The binder, a 76-residue miniprotein, covered a surface of the DUF4116 domain-containing protein from Clostridioides made up of an exposed strand edge and a neighboring helix, with aromatic side chains in the middle and charged ones around the rim. All structures and binding outcomes reported here were computed rather than measured.

Target sequence: MNEWNRFKWNKKMPVEIGICREAVKNYGNALKLVKEQTGEICMNAVKNDGLVLKYVKWDELKGKFLKEQAEKICMEAVKQNGWALKYVKKQTEEICLEAVKQDGLAIKFVKEQTKGICSKAISQDKIKEVIATKKYGEWVFSVDYNKDITKEEFIYRIYNSDGGFDLEKGINTHRQIYLDFLDQFETNYIRRKIFHFFIPFLCQYI

Starting binder sequence: MPYRGQLIVEFADEASARRILGRHPVPAERDGNVLVFRFDDDDEEAFLARFRRLIRLILDEFDDDENPLIFRFRPA

Predicted structure:
Amino acid sequence: MNEWNRFKWNKKMPVEIGICREAVKNYGNALKLVKEQTGEICMNAVKNDGLVLKYVKWDELKGKFLKEQAEKICMEAVKQNGWALKYVKKQTEEICLEAVKQDGLAIKFVKEQTKGICSKAISQDKIKEVIATKKYGEWVFSVDYNKDITKEEFIYRIYNSDGGFDLEKGINTHRQIYLDFLDQFETNYIRRKIFHFFIPFLCQYI
Amino acid sequence: MPYRGQLIVEFADEASARRILGRHPVPAERDGNVLVFRFDDDDEEAFLARFRRLIRLILDEFDDDENPLIFRFRPA
């Protein structure tokens, strides 16, 4: 008879809780398989994986939890993963600020977006140095791991990254700063387009 | 919200850097052929107006194939 079968037979309650506690410490997703959740089991689970907050059975726990204990579980989930805010039903300002501190994009899950929360989310955006140099008569740009990319490629990446948090303007102010920087540089693509238009026109009159 | 950052411009020579330094009201420090422009503006429109003017001034004078420029833009 293995230890697991003896656990079922002889020491169901204390040993079963101990096994669930250890399982969720190593594999937070195991929380979805726990039949009787406790505050300790939920806390250990969200410390391992904040997104498992979605598996917490709040309705079954209402009579067992103080409000402060529920808030602590949500806070730890958000500390582990800011996107866990998606599963927090009663959002306090403190939890929202922590979520956007962990990941500025978590602001899209904030129900009441105050100016302070929006400012915190914007400050968490990664701001990268941009180097502009002229190579073979053309302006090229380097940012992060991208070296000597074209203006068009840089603009494409600006619009295809996640984010844009300025609730008053609908776009991230850091995006606009990069776009304004790029707009100062003329590219040979535009010059080549103008040249190609004039050549066919001239050939028409010869 | 205040806008802060640096524009660092490396010119082909020291004389080129000096010609720009006296022509724009943006605070700048010079180290040889390098100018460091510092921005600390109260709003986005003020920042962009000064930023565009500065870059355009430099490009209008020095954007030719004979004198390479290097711009390093560090938004804050």

In the starting model, the binder's fourth strand paired with the target's backbone at Val130 and Ala132, while its second helix lay against the target's Asp180, Phe181, Gln184 and Phe185. Each step mutated the working design, meaning the best one so far. Mutations always refer to the binder.

## Step 1: Q6E, E44M, A76D

What was modeled here was Q6E, E44M and A76D, which together appeared to leave binding about the same. Position 6, in the binder's first strand, made no stable contact as either residue. Met44, in the second helix, only grazed the target's Gln176, as the glutamate had, and the terminal Asp76 only brushed its Ile127 and His174. Little was gained or lost, and the mutations were not kept.

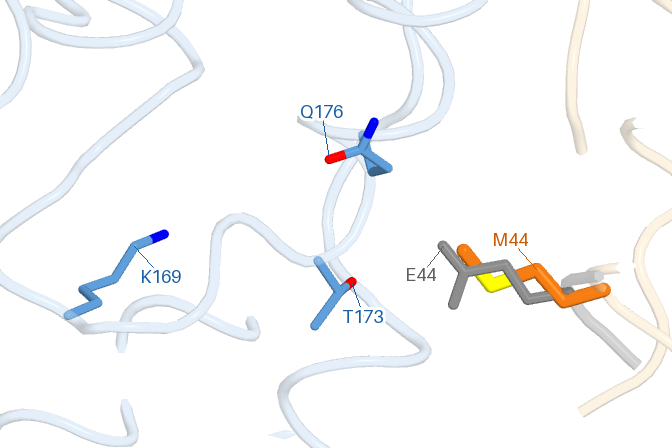
E44M near the target's Lys169, Thr173 and Gln176, with the old side chain in gray, the new one in orange and target residues in blue. Here and below, any dashes link polar atoms that lie close in one sampled model; the description keeps to bonds found in a majority of the models.

## Step 2: L59K, F71Q, R72K

The L59K, F71Q, R72K variant's predicted grip on the target was far looser, and it could not be placed reliably. The binder's Leu59 (second helix) and Phe71 (fourth strand) had both rested against the target's Trp139 and Phe185, while Arg72 had formed a salt bridge with its Glu129. Polar side chains probably suited that aromatic patch poorly, although no mutation was isolated. All were discarded.

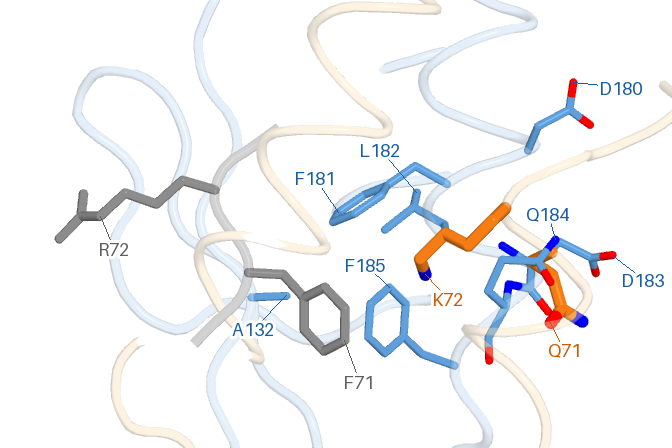
F71Q and R72K, with the variant laid onto the earlier pose, near target residues including Ala132, Phe181 and Phe185.

## Step 3: P75V

With P75V, predicted binding improved. Pro75, in the binder's fourth strand, had touched the target's Ile127 and Tyr178. Valine nestled against His174, Ile177 and Tyr178, and its backbone formed a hydrogen bond to Tyr178. Valine favors strands and has the backbone NH that proline lacks, either of which may explain the gain. P75V entered the working design.

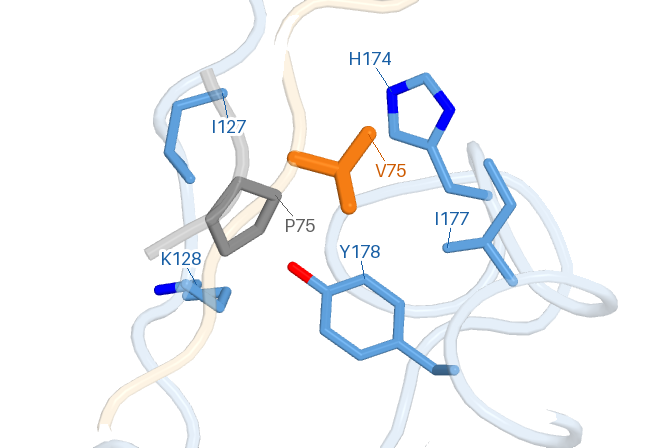
P75V among the target's Ile127, His174, Ile177 and Tyr178.

## Step 4: G22D

Modeling G22D suggested that it impaired binding. This loop position had no stable target contact before or after, yet the binder's Asp63 lost its hold on the target's Lys134 and Trp139. The effect was presumably indirect, perhaps because the loop needed glycine's backbone freedom. Gly22 was retained.

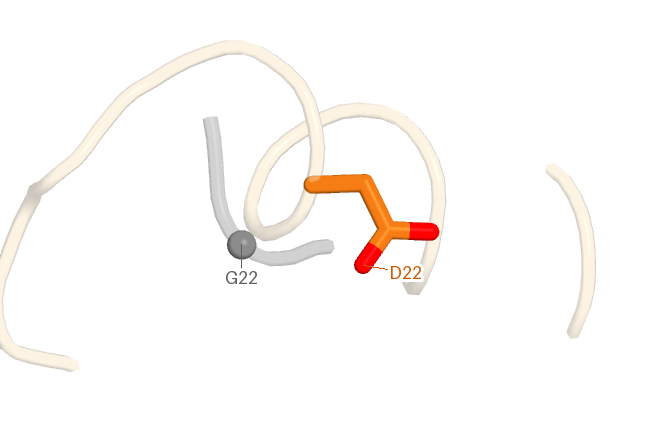
G22D, with no target residue close enough to be drawn.

## Step 5: L7A, L48Q, R74S

With L7A, L48Q and R74S, the computed grip was looser than before. The binder's Leu48, in the second helix, had leaned on the target's Ile177 and Asp180, whereas glutamine only skimmed Asp180. Ser74 gave up the arginine's packing with Ile127 and Glu129, and Ala7 lost a faint contact with Phe181. Reduced nonpolar contact was a plausible cause, and the set was dropped.

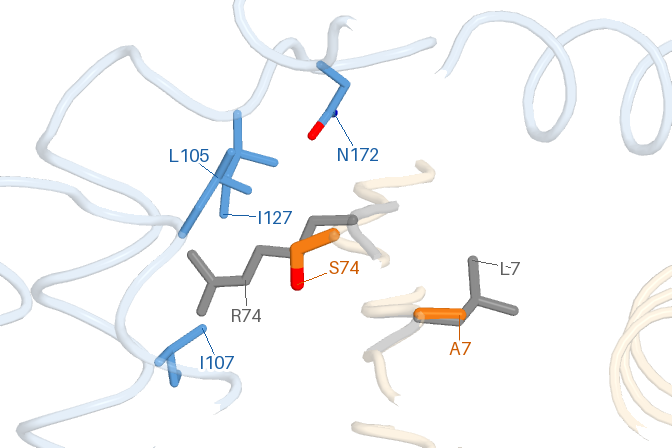
R74S and L7A, with the old binder laid onto the new pose, near the target's Leu105, Ile107, Ile127 and Asn172.

## Step 6: E44D, R56E, D63E

After E44D, R56E and D63E, predicted binding fell sharply. In the binder's second helix, Asp44 withdrew from the target, and Glu56 lost the arginine's hydrogen bond to the backbone of the target's Gln184. Glu63 kept the loop's charge but not its bonds to Lys134 and Trp139. The binder's Val75 also parted from Tyr178, suggesting a disturbance across the interface. None was kept.

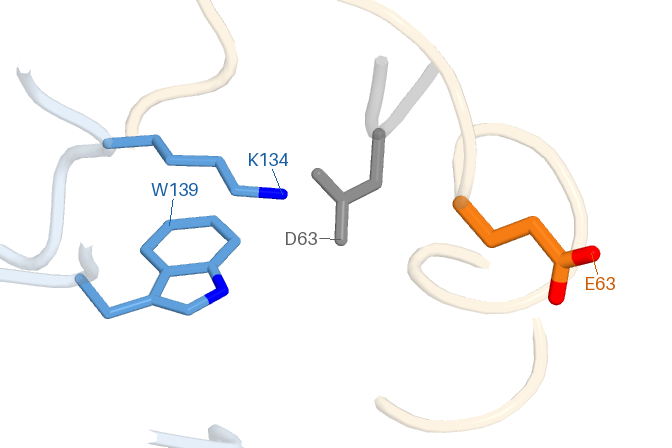
D63E beside the target's Lys134 and Trp139.

## Step 7: S16D, E44R, F51M

The next model combined S16D, E44R and F51M, and binding appeared to be enhanced. Arg44 lay against the target's Ile177, which glutamate had only grazed. Met51, also in the second helix, kept contact with Phe181 and added Asp180, while Asp16 in the first helix stayed clear of the interface. The binder's Ile55 reached Phe185 and its Leu69 made a backbone hydrogen bond to Thr133, although Asp63 left Trp139. Long, flexible side chains may have let the helix settle more closely. All three were carried forward.

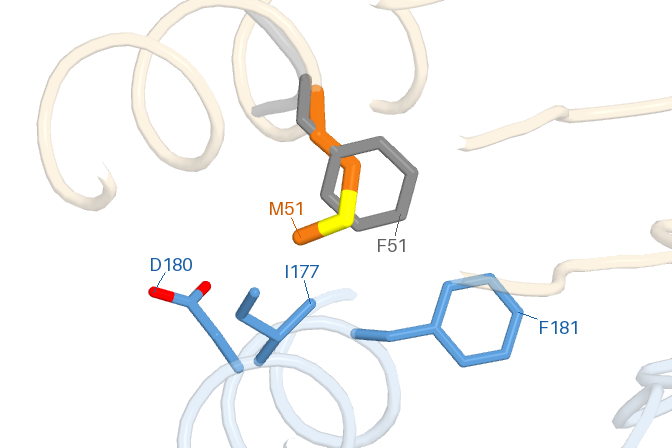
F51M, with the old binder laid onto the new pose, beside the target's Ile177, Asp180 and Phe181.

## Step 8: L59G

The L59G variant was predicted to hold the target far more loosely. The binder's Leu59 had covered the target's Trp139 and Phe185; glycine left both and only brushed Lys134. The pose shifted, and the binder's Arg44, Phe47 and Leu48 came off Ile177. This lone mutation marked the leucine as a likely anchor, though glycine may also have weakened the helix. It was rejected.

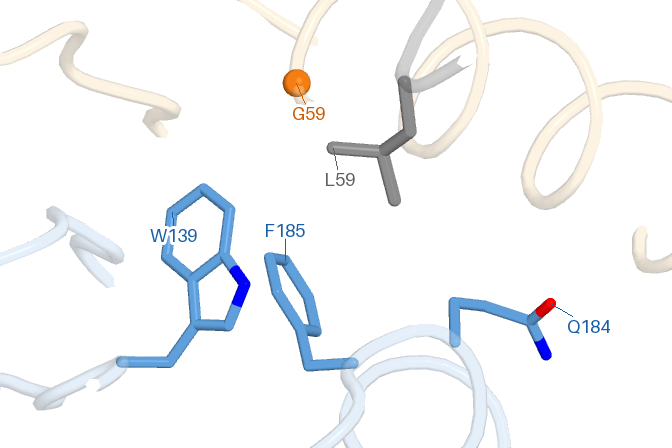
L59G facing the target's Trp139, Gln184 and Phe185.

## Step 9: R74A

Following R74A, computed binding was essentially unchanged. Alanine at this fourth-strand position lost the salt bridge to the target's Glu129 and the contact with Ile127, but still touched Glu129 and now met Ile122. The bridge seemed dispensable, perhaps because the binder's Arg72 also paired with that glutamate. The working design stayed as it was.

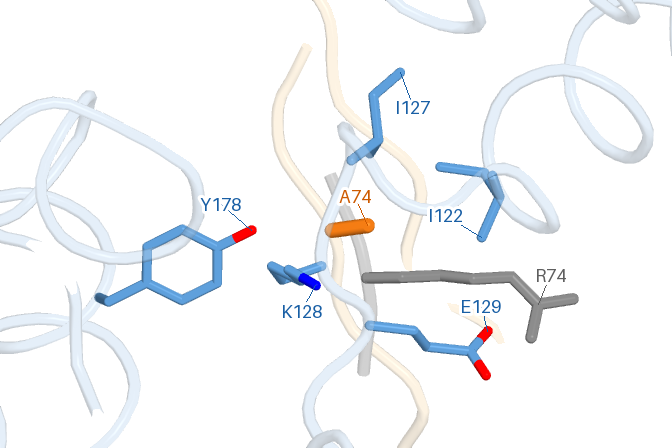
R74A near the target's Ile122, Ile127 and Glu129.

## Step 10: Q6R, R74A, A76L

When Q6R, R74A and A76L were modeled together, they appeared to strengthen binding. Arg6 reached from the binder's first strand to the target's Glu129, replacing the salt bridge lost at position 74. Leu76 traded a backbone hydrogen bond to His174 for nonpolar contact with Ile127. Because R74A alone had been neutral, the gain probably involved Arg6, Leu76 or both. All three joined the working design.

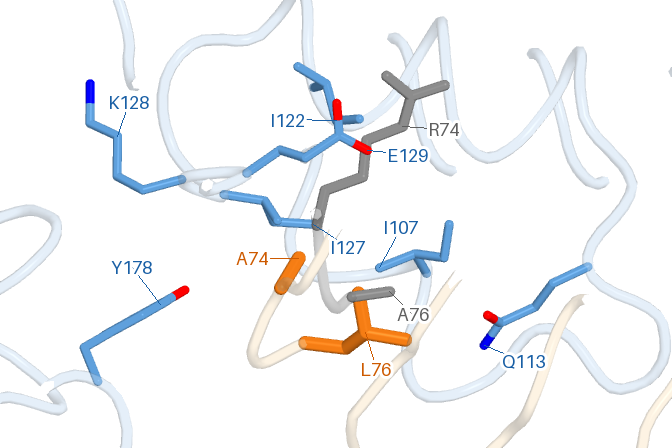
R74A and A76L near target residues including Ile122, Ile127 and Glu129.

## Step 11: R6L, V75R, L76F

For the R6L, V75R, L76F variant, the predicted grip was much looser. Leu6 found the target's Cys118 and Ile122, and Phe76 spread over Ile107, Ile122 and Ile127. However, the salt bridge from position 6 to Glu129 was gone, and Arg75 lost both the packing and the backbone hydrogen bond that valine had made with Tyr178. The added nonpolar contact apparently did not offset these losses, and the set was discarded.

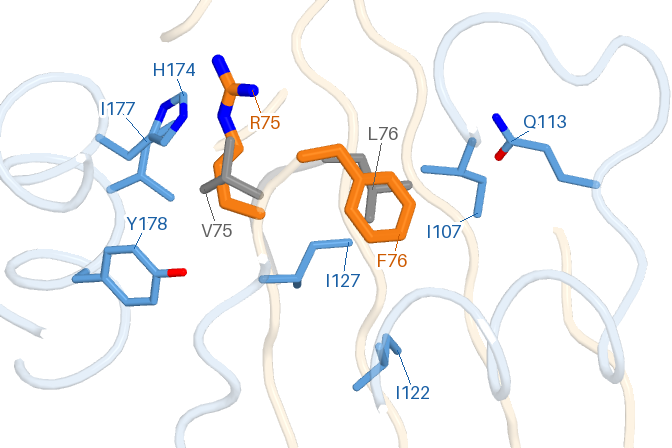
V75R and L76F among target residues including Ile122, Ile127, Ile177 and Tyr178.

## Step 12: D65A

D65A left predicted binding about where it was. The binder's loop residue Asp65 had formed a salt bridge with the target's Lys134, and alanine made no stable contact. Exposed ion pairs often contribute little because water competes for both charges, and the binder's Asp63 remained available to the lysine. The mutation was not adopted.

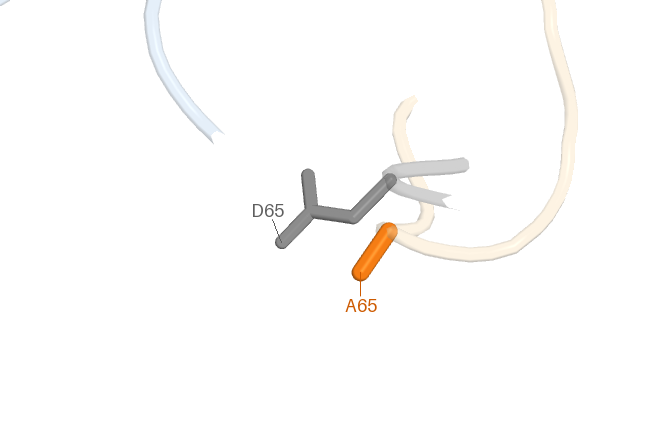
D65A, with the old binder laid onto the new pose and no target residue close enough to be drawn.

## Step 13: G5N, I55F, E61D

In the model, G5N, I55F and E61D appeared to impair binding. Phe55 touched the same target residues as isoleucine had, Phe181, Gln184 and Phe185, while Asn5 only skimmed Ile177 and Asp61 made no stable contact. The binder's Arg44 and Leu48 lost Ile177, so the larger ring may have displaced the second helix, although it was not tested alone. The set was dropped.

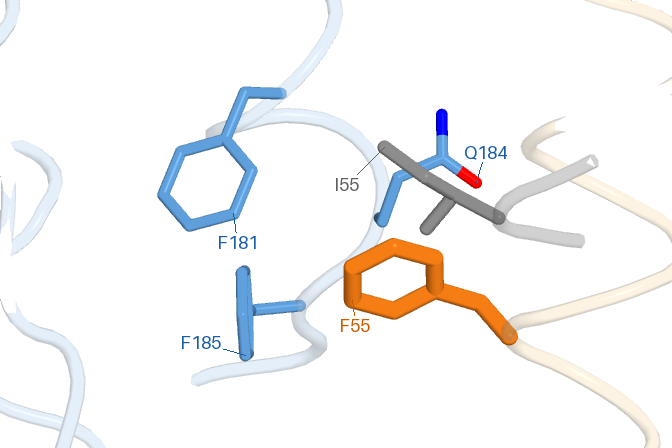
I55F against the target's Phe181, Gln184 and Phe185.

## Step 14: F71W, F73V, L76M

With F71W, F73V and L76M, the expected grip was far looser than before. Strand pairing survived, Trp71 still met the target's Trp139, Phe181 and Phe185, and Met76 still met Ile127. Val73 no longer reached Ile177. These small contact changes did not explain so large a drop, though tryptophan may have crowded its site while valine underfilled the next. None was retained.

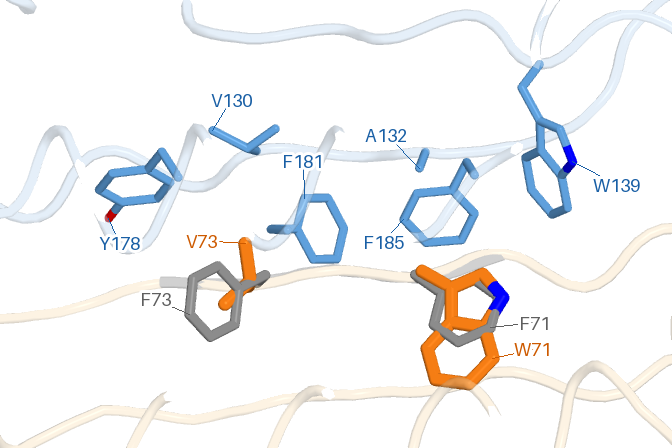
F71W and F73V, with the old binder laid onto the new pose, near target residues including Trp139, Tyr178, Phe181 and Phe185.

## Step 15: I55W, F71Y, R72H

After I55W, F71Y and R72H, computed binding was greatly reduced. Trp55 kept isoleucine's partners and added a hydrogen bond to the backbone of the target's Gln184, but Tyr71 lost Phe181 and Phe185, and His72 offered Glu129 a hydrogen bond in place of a salt bridge. As in step 13, the binder's Arg44 and Leu48 left Ile177. Extra bulk and a hydroxyl in the nonpolar center were plausible causes, and the variant was rejected.

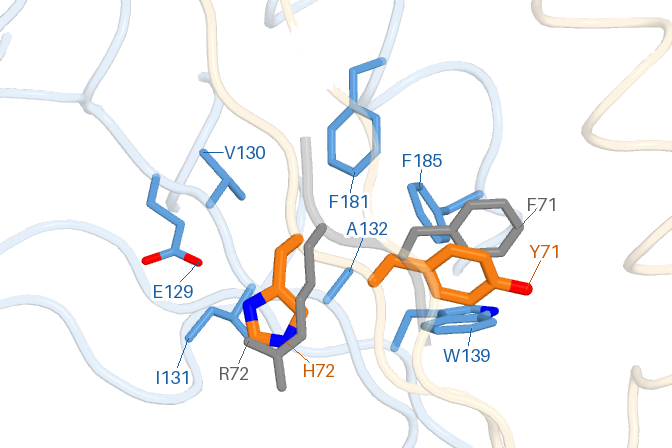
F71Y and R72H near target residues including Glu129, Trp139, Phe181 and Phe185.

## Step 16: R4W, M51V, R72K

The model of R4W, M51V and R72K pointed to weaker binding. Trp4, in the binder's first strand, gained contact with the target's Cys118, but the shorter Val51 reached neither Asp180 nor Phe181. Lys72 stayed against Glu129 and Ile131 without forming the salt bridge, despite its positive charge. Either loss could have contributed, and the mutations were not kept.

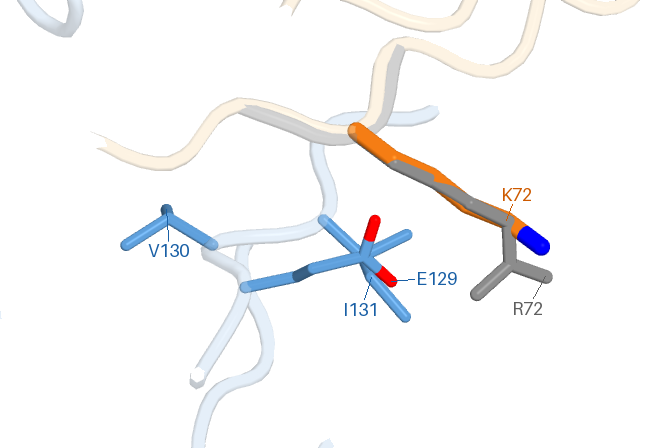
R72K, with the old binder laid onto the new pose, beside the target's Glu129, Val130 and Ile131.

## Step 17: Y3N, M51F, P68L

The Y3N, M51F, P68L variant's predicted hold on the target was looser. Asn3 gave up the tyrosine's contact with the target's Ile177, and the loop residue Leu68 lost proline's contact with Lys134. Phe51 kept Phe181 but not Asp180. The contacts that the binder's Arg44 and Ile55 had gained in step 7 also vanished, consistent with methionine fitting better, though not proving it. The set was discarded.

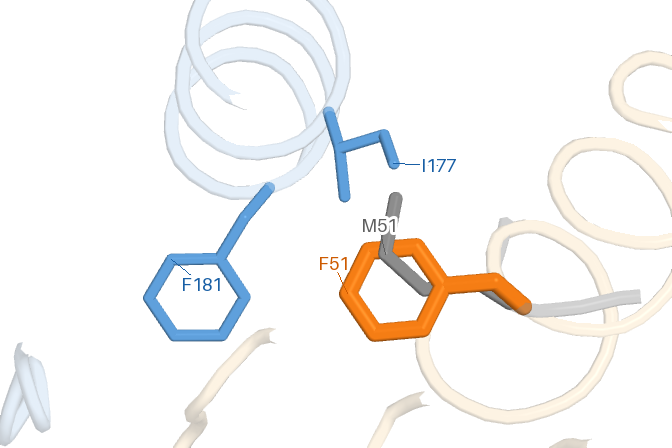
M51F, with the old binder laid onto the new pose, beside the target's Ile177 and Phe181.

## The resulting design

The best design was that of step 10, carrying Q6R, S16D, E44R, F51M, R74A, P75V and A76L. Its predicted binding was far better than that of the starting design, and its interface was modeled with confidence.

Final binder sequence: MPYRGRLIVEFADEADARRILGRHPVPAERDGNVLVFRFDDDDREAFLARMRRLIRLILDEFDDDENPLIFRFAVL

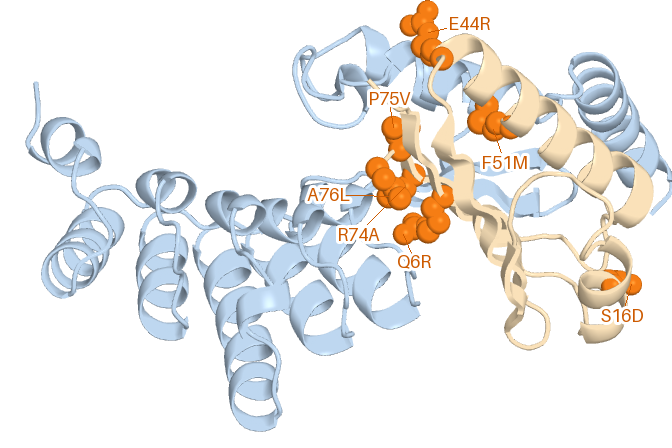
The whole final complex, with the target in pale blue, the binder in pale orange and the side chains that differ from the start as orange spheres.

## What the target wants from a binder

The predictions favored a strand paired with the target's Val130 and Ala132, together with close-fitting nonpolar side chains over its Trp139, Ile177, Tyr178, Phe181 and Phe185. The binder supplied these with Leu48, a flexible Met51, Ile55 and Leu59 on its helix, and Phe71, Phe73 and Val75 on its strand. Only Leu59 and Val75 were supported by single mutations; the rest were inferred from combinations.

At the rim, the models favored arginines at binder positions 6 and 72 facing the target's Glu129, Arg56 reaching the backbone of Gln184, and Asp63 paired with Lys134. They also favored Tyr3 and Arg44 against Ile177, and Leu76 against Ile127. The salt bridges from positions 65 and 74 could each be removed at little predicted cost.

The predictions argued against polar or undersized residues in the nonpolar center, larger rings at binder positions 55 and 71, and proline or arginine at 75. They also argued against aspartate in place of Gly22, even though that residue lay outside the interface.